# Minibinder edits against a cupin domain-containing protein

A glutamate with histidines for neighbours was the most distinctive residue of the site on the target, a cupin domain-containing protein from the Terrabacteria group. The binder was a 71-residue minibinder. All structures and binding effects described here were computed, and would need to be confirmed by experiment.

Target sequence: MKQVALSELADQPVSHNPAILKKVMLACGDLPVLTNFSQARFGPGQVSPGHIHTDMAEVFFTENGRGEIEVDGVIVVLTPGRCVAVSAGEWHEIRAGEEGLVLTYFGLQV

Starting binder sequence: GIYKEKIEDEELIEYLEKADAVIVQVDTRGNLYANVFRDNKLLVEAKITEEQKEIVKKYHPDYKEQIGASG

In the starting model, the binder's strands lay against a target loop running from P13 to A19. Binder residues 27 to 29 met the target around D55, and the binder's tail ended near target H51, H53 and the glutamate, E58. Each variant was made from the parent sequence, meaning the best design up to that point.

1. D27K+L42Y+G71L was a poorer predicted binder than the starting sequence. In the parent sequence, binder D27 lay against the like-charged target D55, and binder L42 grazed target H16. The binder's last residue, G71, made only glancing contact with target residues including V14, E58 and Y105. The variant could not be placed reliably on the target, so its new contacts were unknown, and this result alone could not assign the loss to any one edit.

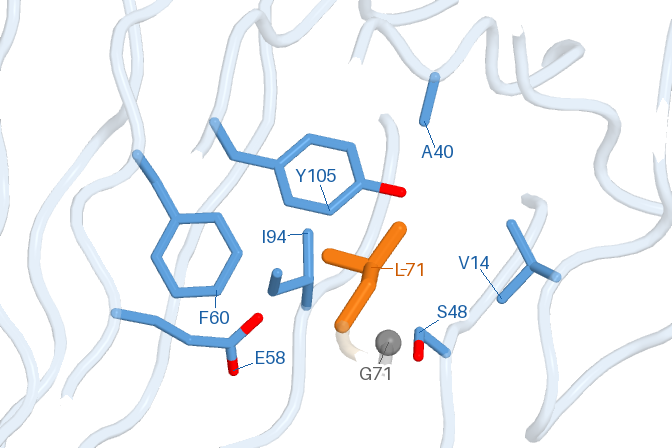
The G71L edit with target V14, A40, S48, E58, F60, I94 and Y105, with the old residue in gray, the new side chain in orange and the target's residues in blue. Only one of the repeated predictions is pictured each time, with dashes for its possible hydrogen bonds; only those that persist from model to model count as bonds in the text.

2. R29D+N40R+Q66F was predicted to be strongly deleterious. Binder R29 had rested on target D55 and hydrogen-bonded to the backbone of target V110, while binder N40 had touched target P18 and A19. Binder Q66 had formed hydrogen bonds with target S15 and the P13 backbone. No dependable model of the new complex emerged. An added negative charge near target D55 and a phenylalanine unable to replace glutamine's hydrogen bonds were both plausible causes.

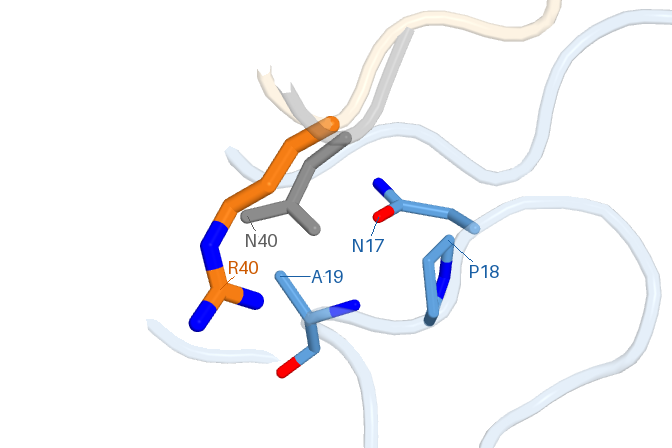
The N40R edit, laid onto the parent sequence's pose, with target N17, P18 and A19.

3. Q25G alone gave a much poorer predicted binder. Q25, on the binder's first strand, had both packed against target S15 and hydrogen-bonded to it. The variant's position on the target was uncertain. Glycine has no side chain to make these contacts and also tends to destabilize strands, so either effect could have contributed.

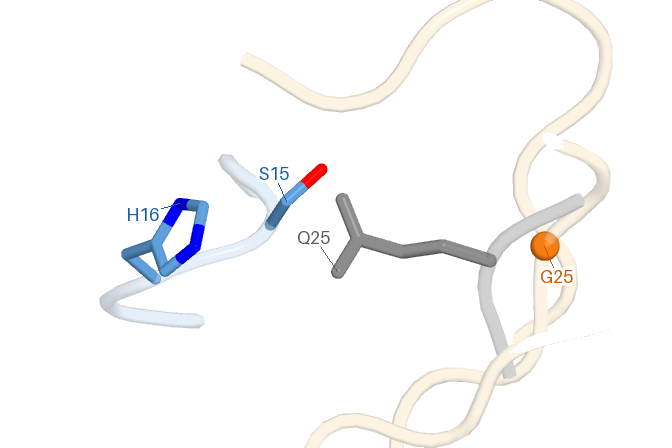
The Q25G edit with target S15 and H16.

4. For N35D+F37G+L42F, the prediction was strongly deleterious. On the binder's second strand, N35 had hydrogen-bonded to the backbone of target S15, and F37 had covered target H16 and P18. Binder L42 had been peripheral. Removing the aromatic ring and replacing an amide with a charged group may have loosened the hold on the target loop, but the edits were not separated and no trustworthy pose was available to check this.

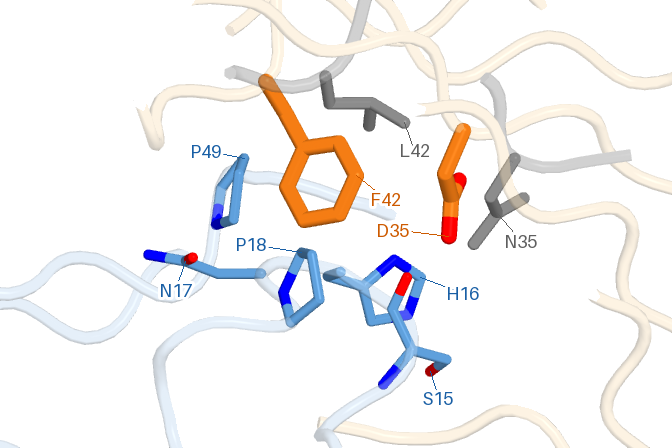
The L42F and N35D edits with target S15, H16, N17, P18 and P49.

5. G71L by itself made a much better predicted binder. Where glycine had only brushed the target, the leucine packed into a hydrophobic pocket formed by target V14, F42, F60, I94 and Y105, and its backbone hydrogen-bonded to target S48, H51 and E58. Nearby, binder S70 gained a hydrogen bond to target N36 and packing against target E58, and binder Q66 gained a hydrogen bond to target K22. Filling the pocket probably anchored the whole tail. The result also implied that the loss in variant 1 came from D27K, L42Y or both. G71L was carried forward in the new parent sequence.

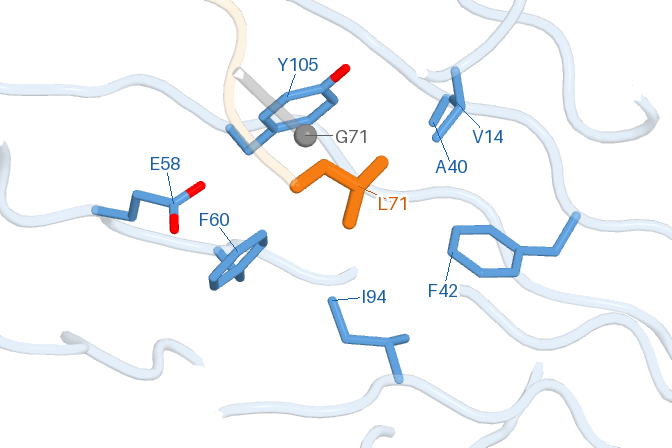
The G71L edit with target V14, A40, F42, E58, F60, I94 and Y105.

6. R29G was predicted to be highly deleterious. In the parent sequence, this binder loop arginine lay against target D55 and hydrogen-bonded to the backbone of target T54. Glycine kept no lasting contact, and the adjacent binder T28 lost its packing on target T35 and D55. That spread to a neighbour suggested that glycine had made the loop too flexible, which may have mattered more than the loss of arginine's own contacts.

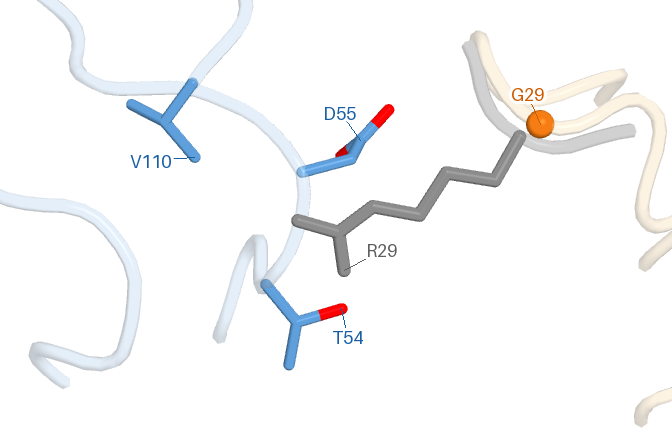
The R29G edit with target T54, D55 and V110.

7. I23F+Q25L+F37M yielded a far poorer predicted binder. All of these binder positions had faced the same target loop, with I23 on P13 and S15, Q25 on S15, and F37 on H16 and P18. The new contacts could not be modelled with confidence. Leucine could not supply glutamine's hydrogen bond, and the other edits reshaped the packing surface, so hydrophobic character alone seemed insufficient for this face.

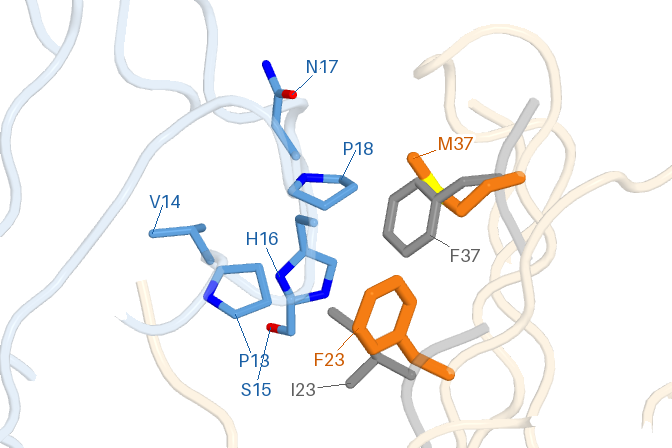
The F37M and I23F edits with target P13, V14, S15, H16, N17 and P18.

8. I23A+N40Y+L71V was predicted to be deleterious by a large margin. The edits shortened the binder side chains that had reached target P13 and the hydrophobic pocket, and put a bulky ring where binder N40 had met target P18 and A19. Valine may have been too short to fill the pocket as leucine did. With no reliable placement of the variant, however, the contacts could not show which edit was responsible.

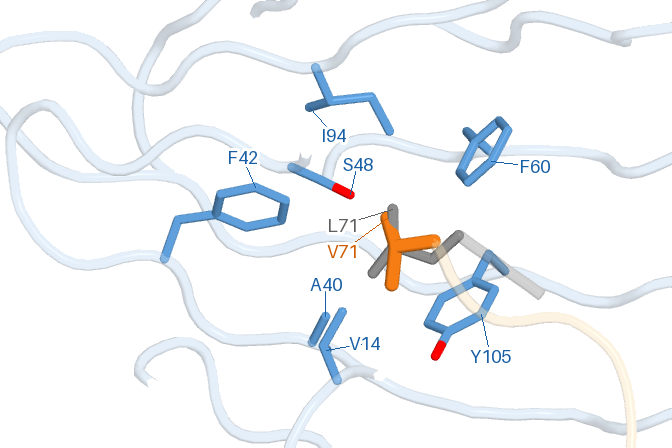
The L71V edit with target V14, A40, F42, S48, F60, I94 and Y105.

9. With I23V, the design became a much poorer predicted binder. Valine, one carbon smaller than isoleucine, still touched target S15 but no longer packed against target P13. Binder N40 also lost its packing on target P18, and binder G68 lost a backbone hydrogen bond to target T35, although binder Q66 gained contact with target S15. The isoleucine's extra reach appeared to help seat the binder as a whole.

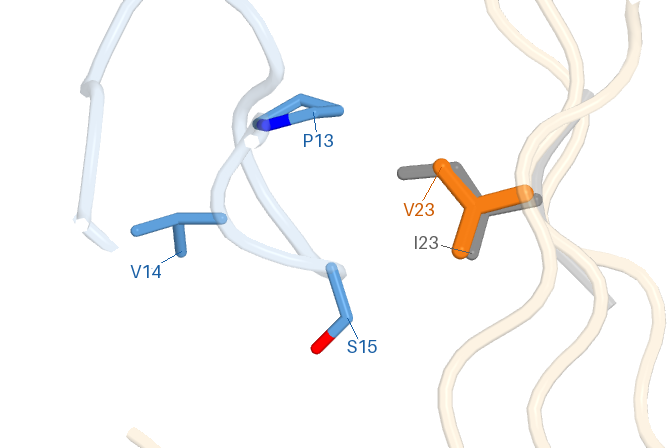
The I23V edit with target P13, V14 and S15.

10. T28N had a strongly deleterious predicted effect. From its binder loop, T28 had packed against target T35, D55 and Q109, and had hydrogen-bonded to D55 through both backbone and side chain. The variant had no well-defined binding pose. Asparagine is also polar, but lacks threonine's compact pairing of a hydroxyl and a methyl group, which probably allowed bonding and packing at once.

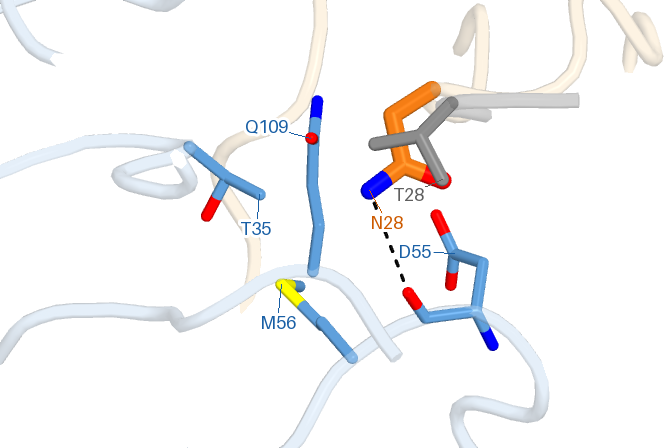
The T28N edit with target T35, D55, M56 and Q109.

11. E8S+A21F+R29N was predicted to be beneficial. Binder A21, on the first strand, had made no stable contact, whereas F21 lay against target P13 and P18, a pairing that suits aromatic rings and prolines. Binder K64 meanwhile lost its contact with target P13. Binder N29 only skimmed target D55 and lacked arginine's hydrogen bond to target T54, and binder position 8 had no persistent contact before or after. The new ring was the likeliest source of the gain, although no variant isolated it. Arginine at position 29 was evidently dispensable in this setting. All three edits joined G71L in the parent sequence.

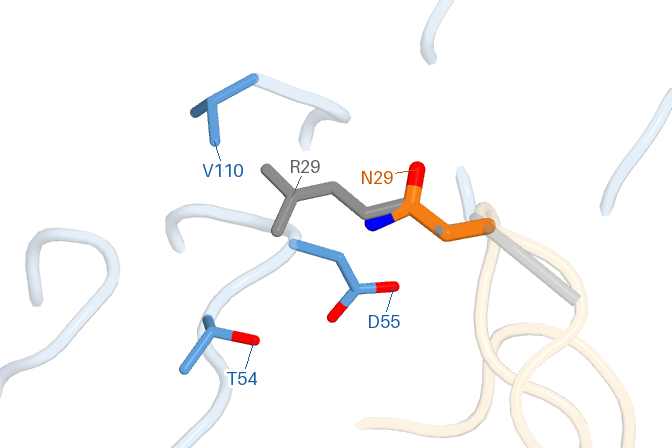
The R29N edit with target T54, D55 and V110.

12. I23V, made on the updated parent sequence, was again a far poorer predicted binder. As before, valine kept its contact with target S15 and lost the one with target P13. This time binder T28 also lost its packing on target T35. Having binder F21 available to cover target P13 apparently did not make up for the shorter side chain.

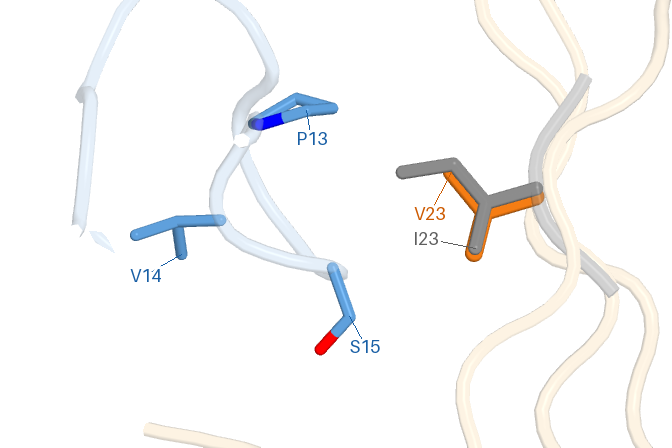
The I23V edit with target P13, V14 and S15.

13. F21M+F37M+L71D was predicted to be severely deleterious. Flexible methionines replaced the binder rings that had covered target P13, H16 and P18, and aspartate replaced the leucine in the pocket. The modelling did not settle on a credible complex. Burying a negative charge among hydrophobic residues and near target E58 would be expected to be costly, but its share could not be separated from that of the lost rings.

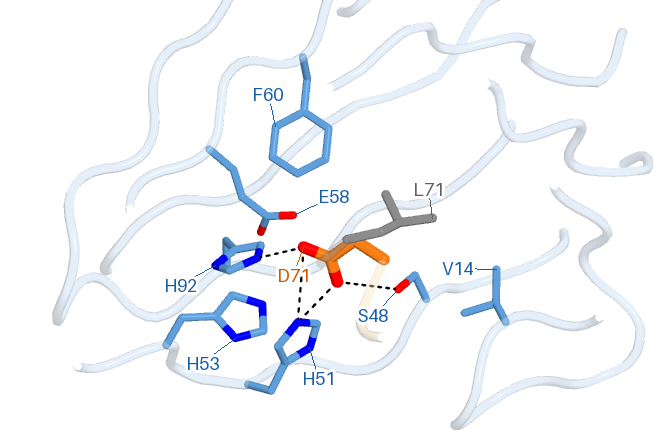
The L71D edit with target V14, S48, H51, H53, E58, F60 and H92.

14. D27N+T28N+G68Y produced a much poorer predicted binder. Binder N27 gained a hydrogen bond to target D55, but binder N28 kept only the backbone bond to it, losing threonine's packing and side-chain bond. Binder G68 had hydrogen-bonded through its backbone to target T35 and N36. The tyrosine instead packed against target C28, T35, D55 and M56 and bonded to target Q109. Further off, binder Q66 switched a hydrogen bond from target K22 to S15, binder A69 and S70 gained bonds to target H53 and Y105 respectively, and binder Q25 lost its hold on target S15. The new contacts seemingly did not repay those they displaced, and T28N had already been strongly deleterious in the prediction for variant 10.

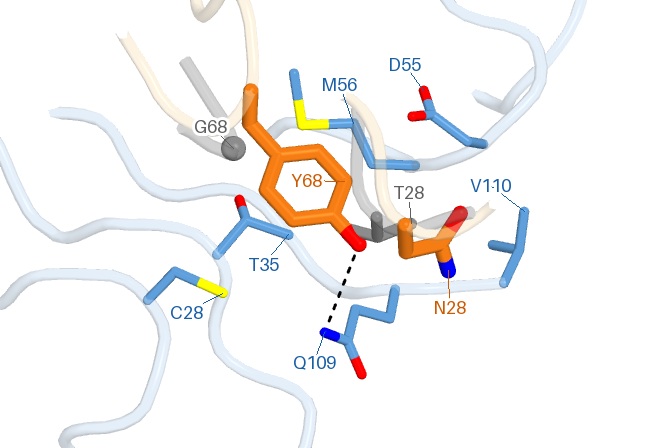
The G68Y and T28N edits with target C28, T35, D55, M56, Q109 and V110.

15. V44I was predicted to be roughly neutral. Neither valine nor isoleucine at this position on the binder's third strand made a sustained contact with the target, and both suit a strand, which probably explained the lack of effect. The edit was not carried forward.

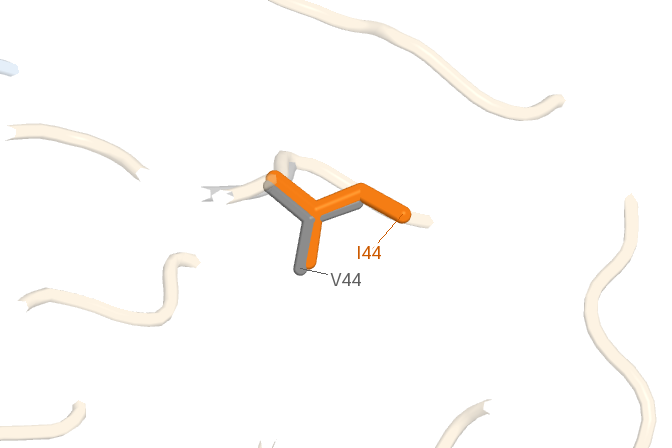
The V44I edit, with no target residue close enough to be drawn.

16. D27N on its own was a poorer predicted binder. Binder D27 had sat close to target D55, an apparently unfavorable meeting of negative charges. Asparagine removed that pairing and kept the packing, though without the hydrogen bond seen in variant 14. The contacts did not explain the loss, and the parent sequence kept its aspartate.

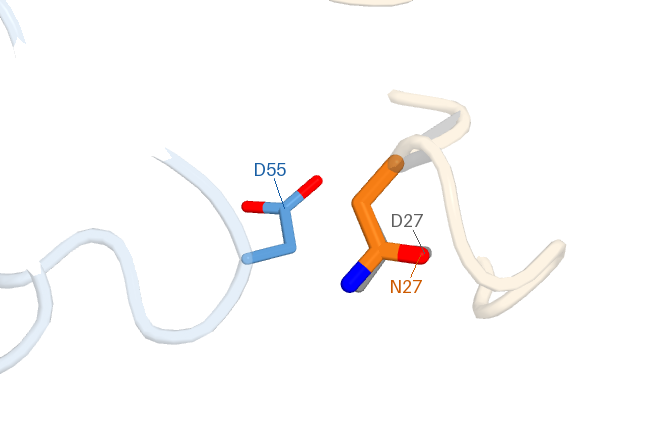
The D27N edit with target D55.

The best design overall was variant 11, which carried E8S+A21F+R29N+G71L relative to the start. It was a much better predicted binder than the starting sequence, and its interface was modelled with confidence.

Final binder sequence: GIYKEKISDEELIEYLEKADFVIVQVDTNGNLYANVFRDNKLLVEAKITEEQKEIVKKYHPDYKEQIGASL

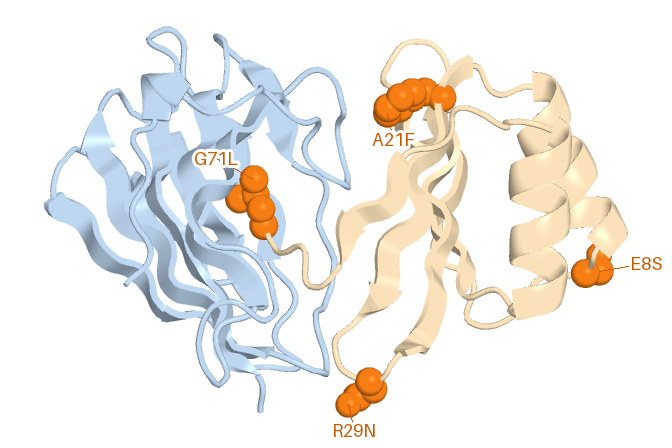
The whole final complex, with the target in pale blue, the binder in pale orange and the side chains that differ from the start as orange spheres.

The predictions most clearly favored a leucine at binder position 71, with its side chain in the pocket of target V14, F42, F60, I94 and Y105 and its backbone bonded to target H51 and E58. Glycine there was much poorer, and valine and aspartate appeared only in combinations that fared badly. The tail leading to the pocket was supported by binder Q66 bonding to target P13 and K22, binder G68 to target T35 and N36, and binder S70 to target N36 and E58.

Along the target loop from P13 to A19, the predictions favored close packing together with hydrogen bonds. On the binder, that meant isoleucine rather than valine at position 23 to reach target P13, and glutamine at position 25 to bond to target S15. Aromatic rings at binder positions 21 and 37 also appeared to suit the target's prolines, although that evidence came only from combined edits.

Near target D55, the predictions favored threonine at binder position 28 and, despite the like charges, aspartate at position 27. Position 29 accepted arginine or, in combination, asparagine. The edits they argued against were glycine at binder positions 25 or 29, trimming a side chain that already fitted, and giving up established contacts for new ones.